User: The target is a bacterial cytochrome c: MMKTLTKIAIAAAAVSITATAMAQPKPENFVKQRQSALALIGWYFGPMGAVAKGEQPFNKDDAVRRTSNLVALSKMPWEGFVAGTDNVGNTKALPAIWTNAAKFKDAGTKMEVEIAKLAQLANAGDADGFKKQFGVVGGTCKACHDDFRKQ

The starting design is a 68-residue minibinder: QLLTESETAQAMAEFFMDMVSDEAKKGKLNPAEAELYEMGKALVAEKDPEKKAQLAREFEAAFADWQL

Folding the sequences together gives this model.
Amino acid sequence: MMKTLTKIAIAAAAVSITATAMAQPKPENFVKQRQSALALIGWYFGPMGAVAKGEQPFNKDDAVRRTSNLVALSKMPWEGFVAGTDNVGNTKALPAIWTNAAKFKDAGTKMEVEIAKLAQLANAGDADGFKKQFGVVGGTCKACHDDFRKQ
Amino acid sequence: QLLTESETAQAMAEFFMDMVSDEAKKGKLNPAEAELYEMGKALVAEKDPEKKAQLAREFEAAFADWQL
């Protein structure tokens, strides 16, 4: 019994060590990951602006599809904000992201919450509510950039 | 229907320009914002589909680099 448990523990430790060593991204890859996630958010969010301005008609199926993707994407940037990556690659991130982490977390949470509300309005087919909520989501983007992006 | 890449990039540019519009009016865009703003204006104004597609790809790349 003891020898069998020892063999299992050794095998588990070996697997953990190798997986950890092989999985660690370089610092600049965290910058690329968060920039890519934020750019994809823009890709799905931006075109709905034409609907919000009355330049294109509201289409429920399109709005539902875009906001569904947007909800998923809205959760993705945060794991890329690894400490010490404020001066890596071409980042525009300010040190304040980490020195005022509570405020950064709140800004990110506000964006996620307002995106979820936008998706709820799309699913309800509420074109007027959707148009107003688009502006609210855009405001959360600007507020975060005003505080945490290099000028 | 699905938007073309050029239509998507134009909508992204209009979103960016709206987001920074107060700073733009005050002449307070930083150099990176000012460059991206001018690229967005050029993209929105372009009528030639082939040139617009090229401007769209350039804007998309610059928009990604502008992120945090």

Where do they meet?

Reply: The structures and binding effects described here all come from prediction, not measurement. The binder's first helix lies against target Trp43, Phe45, Gly46 and Pro47, with salt bridges to Lys53 and Lys142. Its third helix and tail reach target Gln35, Leu38, Ala39, Phe81, His145 and Arg149. Each variant is compared with the incumbent, the best design so far.

User: Suppose someone changes binder Met19 to Tyr. Is that an upgrade for binding?

Reply: No, it is predicted to be a wash. Methionine rests against target Cys141 and Lys142. Tyrosine keeps Lys142 and hydrogen-bonds to target His145, but binder Trp66 loses its His145 contact and its backbone hydrogen bond to target Arg149. The gain and losses may cancel.

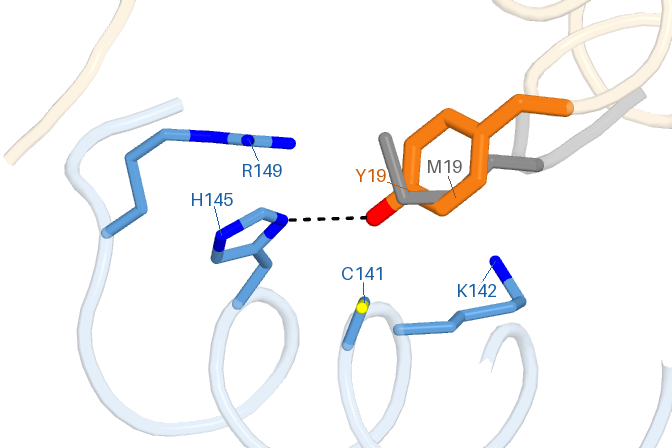
Met19 to Tyr near target Cys141, Lys142 and His145, with the old side chain gray, the new one orange and target residues blue. Each close-up shows one of several predicted models, with close polar atoms joined by dashes; some don't hold up in repeat predictions, and the text doesn't count them.

User: Is the Glu14 to Ala variant a stronger or weaker candidate?

Reply: Neither; its modelled binding is equivalent. Glutamate forms a salt bridge with target Lys53 but also sits near the negative Glu55. Alanine makes no lasting contact, so it probably removes an attraction and a repulsion together.

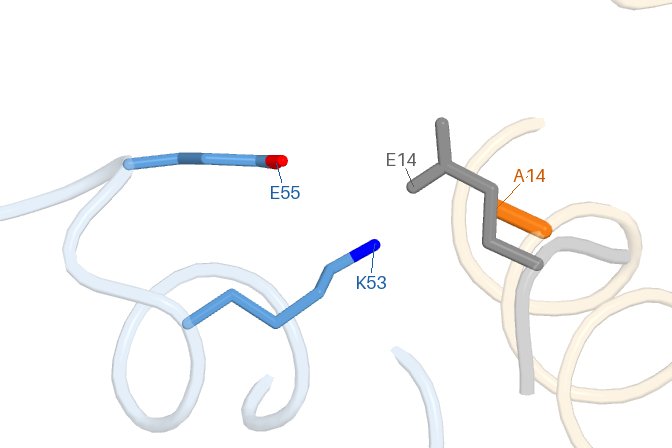
Glu14 to Ala beside target Lys53 and Glu55.

User: In which direction do Asn30 to His and Gln67 to Trp push binding?

Reply: Downward, by prediction. In the incumbent, Asn30 hydrogen-bonds to the backbone of target Gln151, and Gln67 lies against target Gln35, Leu38 and Ala39. The variant cannot be placed reliably. Tryptophan may be too bulky there, but neither substitution is tested alone.

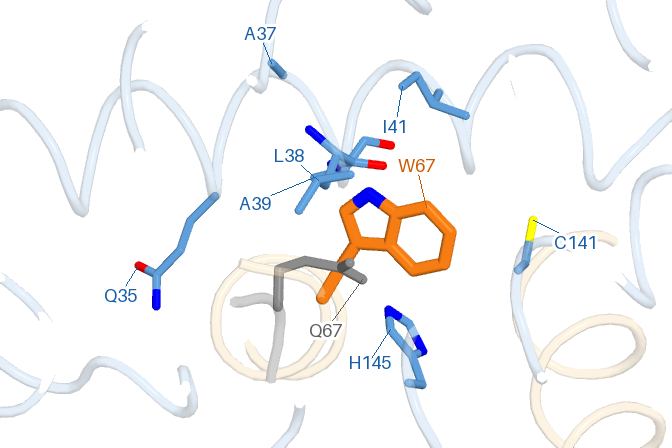
Gln67 to Trp, overlaid on the earlier design's pose, near target Gln35, Leu38 and Ala39.

User: Would Phe15 to Tyr with Asn30 to Gln be an upgrade?

Reply: No, the computed result is more of a wash. Tyrosine covers target Phe45 and Gly46 as phenylalanine does, suggesting that the shared ring is what counts. Gln30 still touches target Gln151, without the hydrogen bond, and binder Gln1 gains a backbone hydrogen bond to target Asp62.

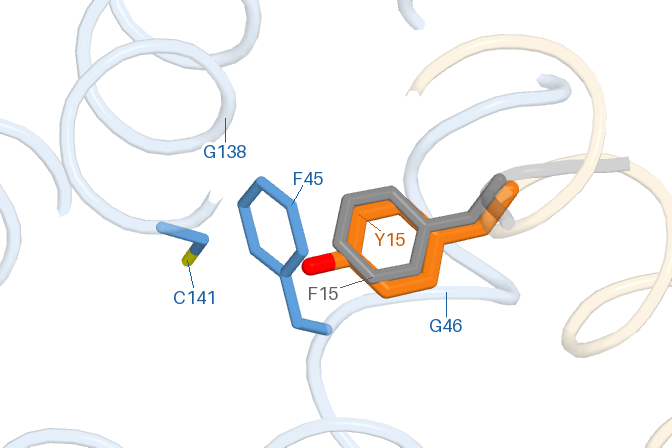
Phe15 to Tyr beside target Phe45, Gly46, Gly138 and Cys141.

User: Do Asp18 to Gln and Phe63 to Leu make a stronger or weaker candidate?

Reply: Weaker, the prediction suggests. The incumbent's Asp18 pairs with target Lys53, while its Phe63 covers target Ala39 and Gly42. Losing either the charge or the flat ring could matter, and the variant's placement is too uncertain to show new contacts.

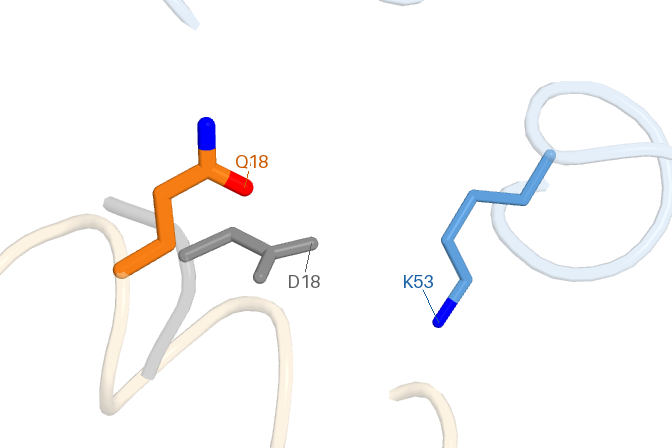
Asp18 to Gln beside target Lys53.

User: Which way does Asn30 to Leu move binding?

Reply: Nowhere; predicted binding stays put. Leucine still leans on target Gln151 but cannot make asparagine's side-chain hydrogen bond. That bond from the binder's loop therefore looks dispensable.

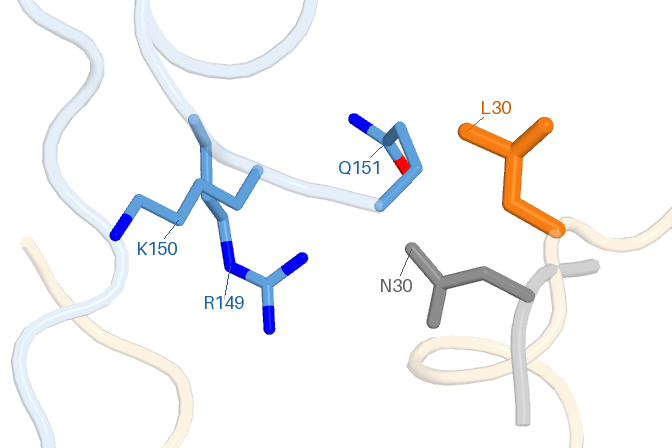
Asn30 to Leu near target Arg149, Lys150 and Gln151.

User: Suppose someone combines Phe15 to Leu with Phe63 to Tyr. Is that an upgrade?

Reply: No, a predicted downgrade. The original rings lie over target Gly46 and Gly42, respectively, where the absence of side chains lets a flat ring approach the helix closely. Leucine may fit such a surface poorly, but with paired substitutions and no dependable structure, that is tentative.

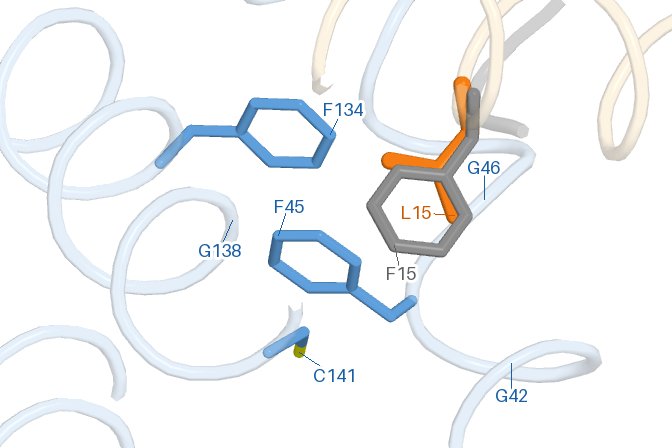
Phe15 to Leu near target Gly42, Phe45 and Gly46.

User: Is Glu33 to Ser a stronger or weaker candidate?

Reply: Far stronger in the prediction, and it replaces the starting design as incumbent. Glutamate, on the binder's second helix, only grazes target Arg149 and Gln151, and serine just brushes Arg149. Elsewhere, binder Glu14 is no longer close to target Glu55. These small contact changes do not explain so large a gain.

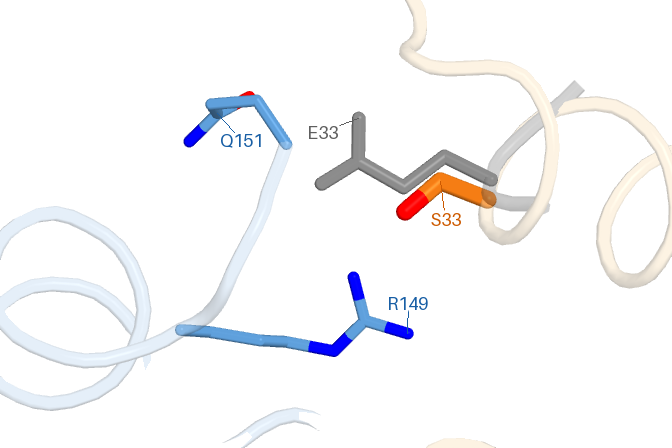
Glu33 to Ser beside target Arg149 and Gln151.

User: With Ser33 carried forward, in which direction does Met12 to Tyr push binding?

Reply: Sharply downward, as modelled. Methionine lies against target Trp43, whereas the tyrosine variant has no trustworthy bound arrangement. A flexible side chain may mould itself to the tryptophan where a rigid ring cannot.

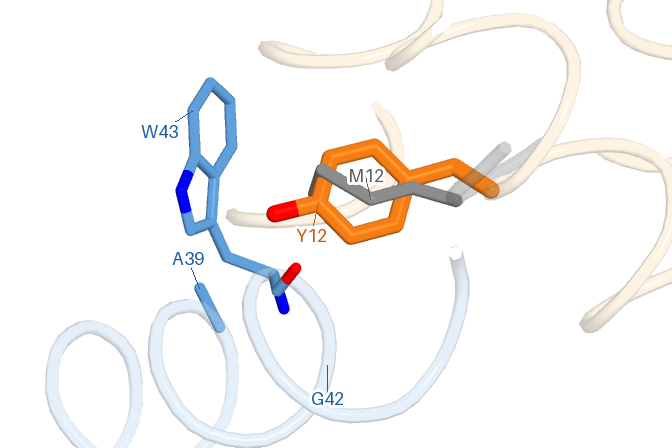
Met12 to Tyr near target Ala39, Gly42 and Trp43.

User: Would Phe63 to Tyr alone be an upgrade?

Reply: No, it is expected to be a wash. Either ring covers target Ala39 and Gly42, so the hydroxyl seems tolerated. This points toward Phe15 to Leu as the trouble in the earlier pair, although that variant lacks Ser33.

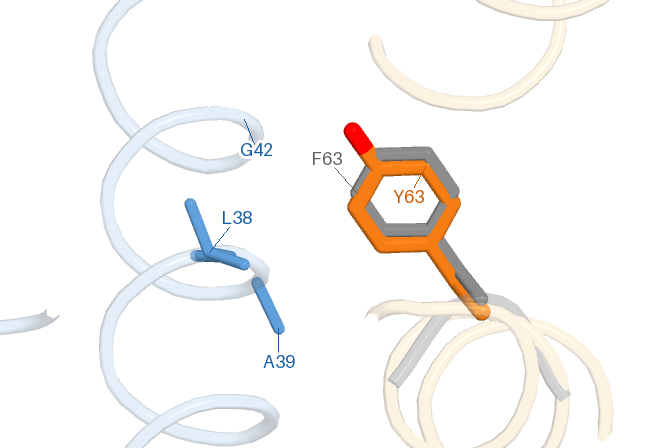
Phe63 to Tyr beside target Leu38, Ala39 and Gly42.

User: Is a variant with Met12 to Leu and Gln67 to Asn stronger or weaker?

Reply: Weaker, by prediction. Leu12 touches target Gly42 instead of Trp43, while Asn67 preserves the contacts with target Gln35 and Leu38. Binder Leu3, Phe63 and Leu68 also lose their contacts with target Pro47, Gly42 and Ala93, respectively. Packing appears to loosen broadly, and either substitution could contribute.

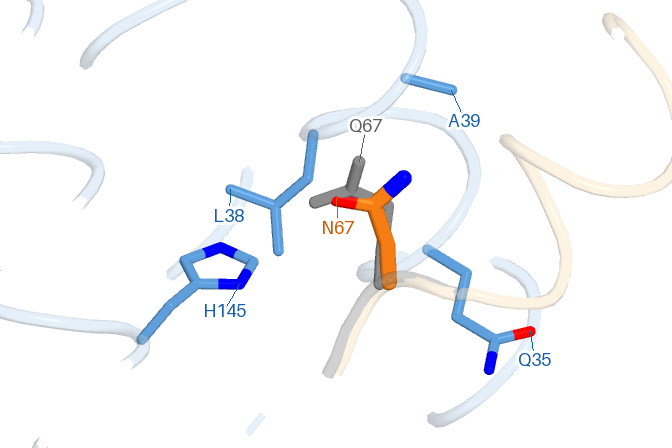
Gln67 to Asn near target Gln35, Leu38 and Ala39.

User: Where does Leu68 to Ala send binding?

Reply: Steeply downward, in the computed comparison. The binder's terminal leucine nestles among target Leu38, Phe81, Ala93, His145 and Arg149, while its backbone hydrogen-bonds to Arg34 and Thr91. With alanine, no reliable pose emerges. A methyl group probably fills too little of this pocket to anchor the tail.

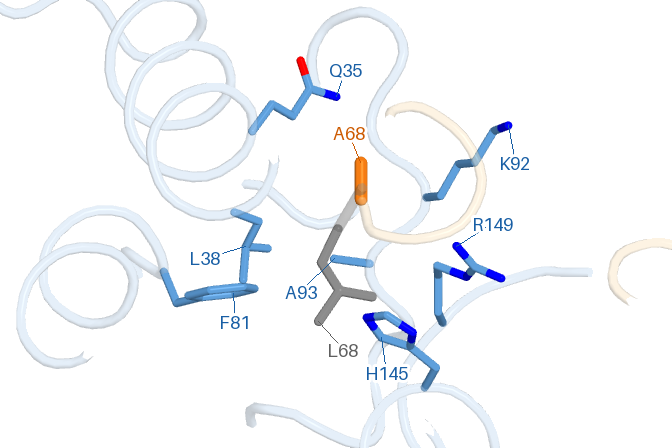
Leu68 to Ala among target Leu38, Phe81, Ala93, His145 and Arg149.

User: Suppose someone switches Glu23 to Lys. Is that an upgrade?

Reply: No, predicted binding is about the same. Glutamate pairs with target Lys142 while sitting near the negative Asp146, and lysine pairs with Asp146 instead. The target offers a partner for either charge, which likely makes the reversal harmless.

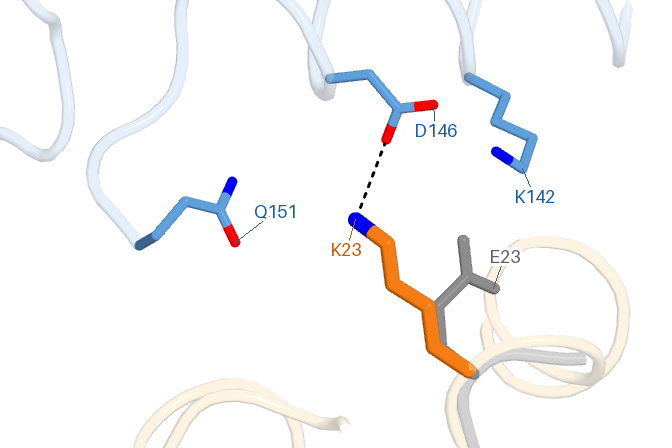
Glu23 to Lys beside target Lys142 and Asp146.

User: Does Ala11 to Gly give a stronger or weaker candidate?

Reply: Much stronger, according to the prediction, so Gly11 joins Ser33 in the incumbent. Alanine presses on target Pro47, while glycine only skims Gly46 and Pro47. Binder Glu14 is also near target Glu55 again. Glycine usually costs helix stability, but removing the methyl may let the helices settle together more comfortably. The contacts alone do not establish that.

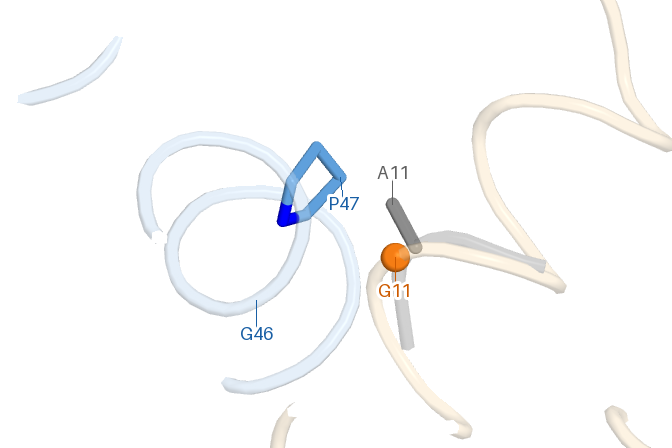
Ala11 to Gly beside target Gly46 and Pro47.

User: In which direction do Glu60 to Gln and Ala64 to Val push binding?

Reply: Downward, as predicted. Binder position 60 touches target Trp43 either way. Ala64 scarcely reaches target Gln35 and Ala39, whereas valine presses against both. Branched valine may crowd that spot or suit the helix less well, though the lost charge at position 60 could also matter.

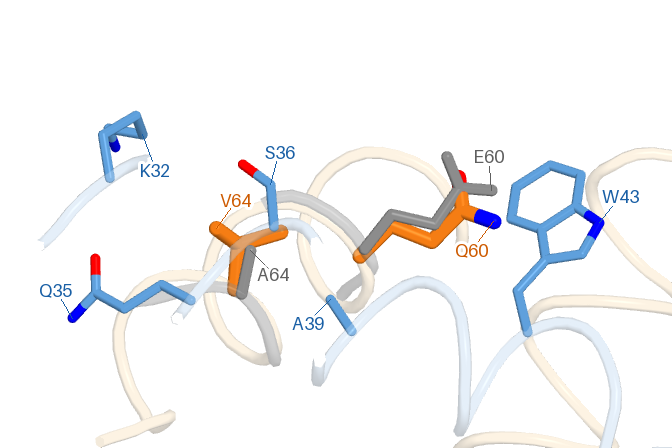
Ala64 to Val and Glu60 to Gln near target Gln35, Ala39 and Trp43.

User: Would Leu3 to Thr with Trp66 to Ser be an upgrade?

Reply: No, a large predicted downgrade. Thr3 gives up leucine's contact with target Pro47. Ser66 retains the backbone hydrogen bond to target Arg149 but loses tryptophan's packing against His145 and Arg149. The binder's first helix gains contacts with target Gly42, Pro47 and Lys53 while losing its salt bridge to Lys142. Those gains apparently cannot replace the large nonpolar side chains, whose separate contributions remain unknown.

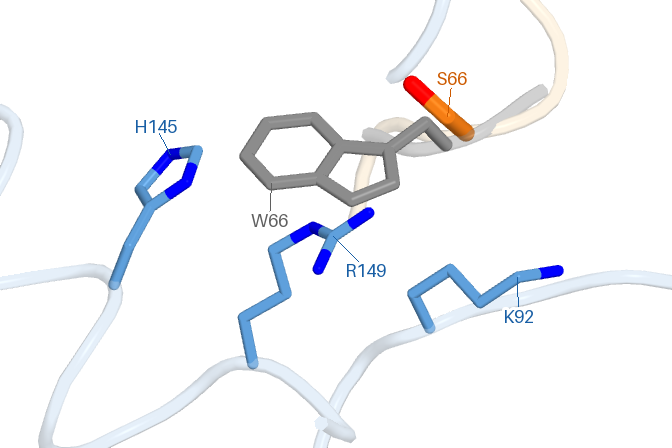
Trp66 to Ser near target Lys92, His145 and Arg149.

User: Do Asn30 to Asp and Ala32 to Glu make a stronger or weaker candidate?

Reply: Stronger, it seems from the prediction, and both enter the incumbent. Asp30 keeps the contact with target Gln151 and adds a salt bridge to Arg149. Glu32 lies against target Lys92, which alanine hardly reaches. Negative side chains plausibly suit this positive patch, though neither substitution can take the credit alone.

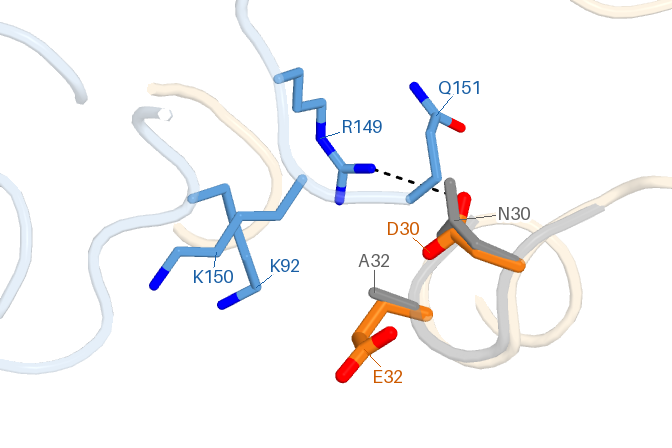
Asn30 to Asp and Ala32 to Glu near target Lys92, Arg149 and Gln151.

User: Which design is best overall?

Reply: The one combining Ala11 to Gly, Asn30 to Asp, Ala32 to Glu and Glu33 to Ser: QLLTESETAQGMAEFFMDMVSDEAKKGKLDPESAELYEMGKALVAEKDPEKKAQLAREFEAAFADWQL

It is predicted to bind far better than the start, with a confidently modelled interface in which binder Ser33 now hydrogen-bonds to target Arg149.

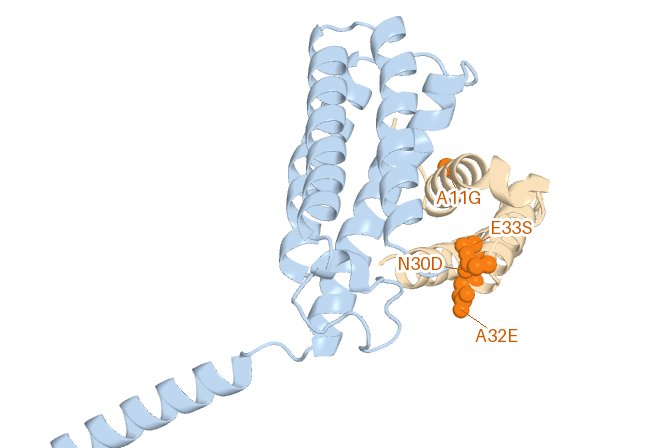
The final complex, with the target pale blue, the binder pale orange and side chains that differ from the start as orange spheres.

User: What does this target want from a binder?

Reply: The predictions favor nonpolar anchors. The clearest are binder Leu68, in the pocket by target Leu38 and Phe81, and flexible Met12 against target Trp43. Paired substitutions also suggest keeping binder Trp66 against target His145 and Arg149, Leu3 against target Pro47, and aromatic rings at binder positions 15 and 63, where phenylalanine or tyrosine serves.

Around those anchors, they favor glycine at binder position 11, serine at 33, and acidic residues at 30 and 32 facing target Arg149 and Lys92. Binder positions 14, 19 and 23 tolerate the alternatives tried.

They argue against shrinking binder Leu68 to alanine or putting tyrosine at position 12. Less certainly, because the evidence comes from pairs, they discourage extra bulk at binder positions 64 and 67, leucine in place of the rings at 15 and 63, and removing the charge of Asp18.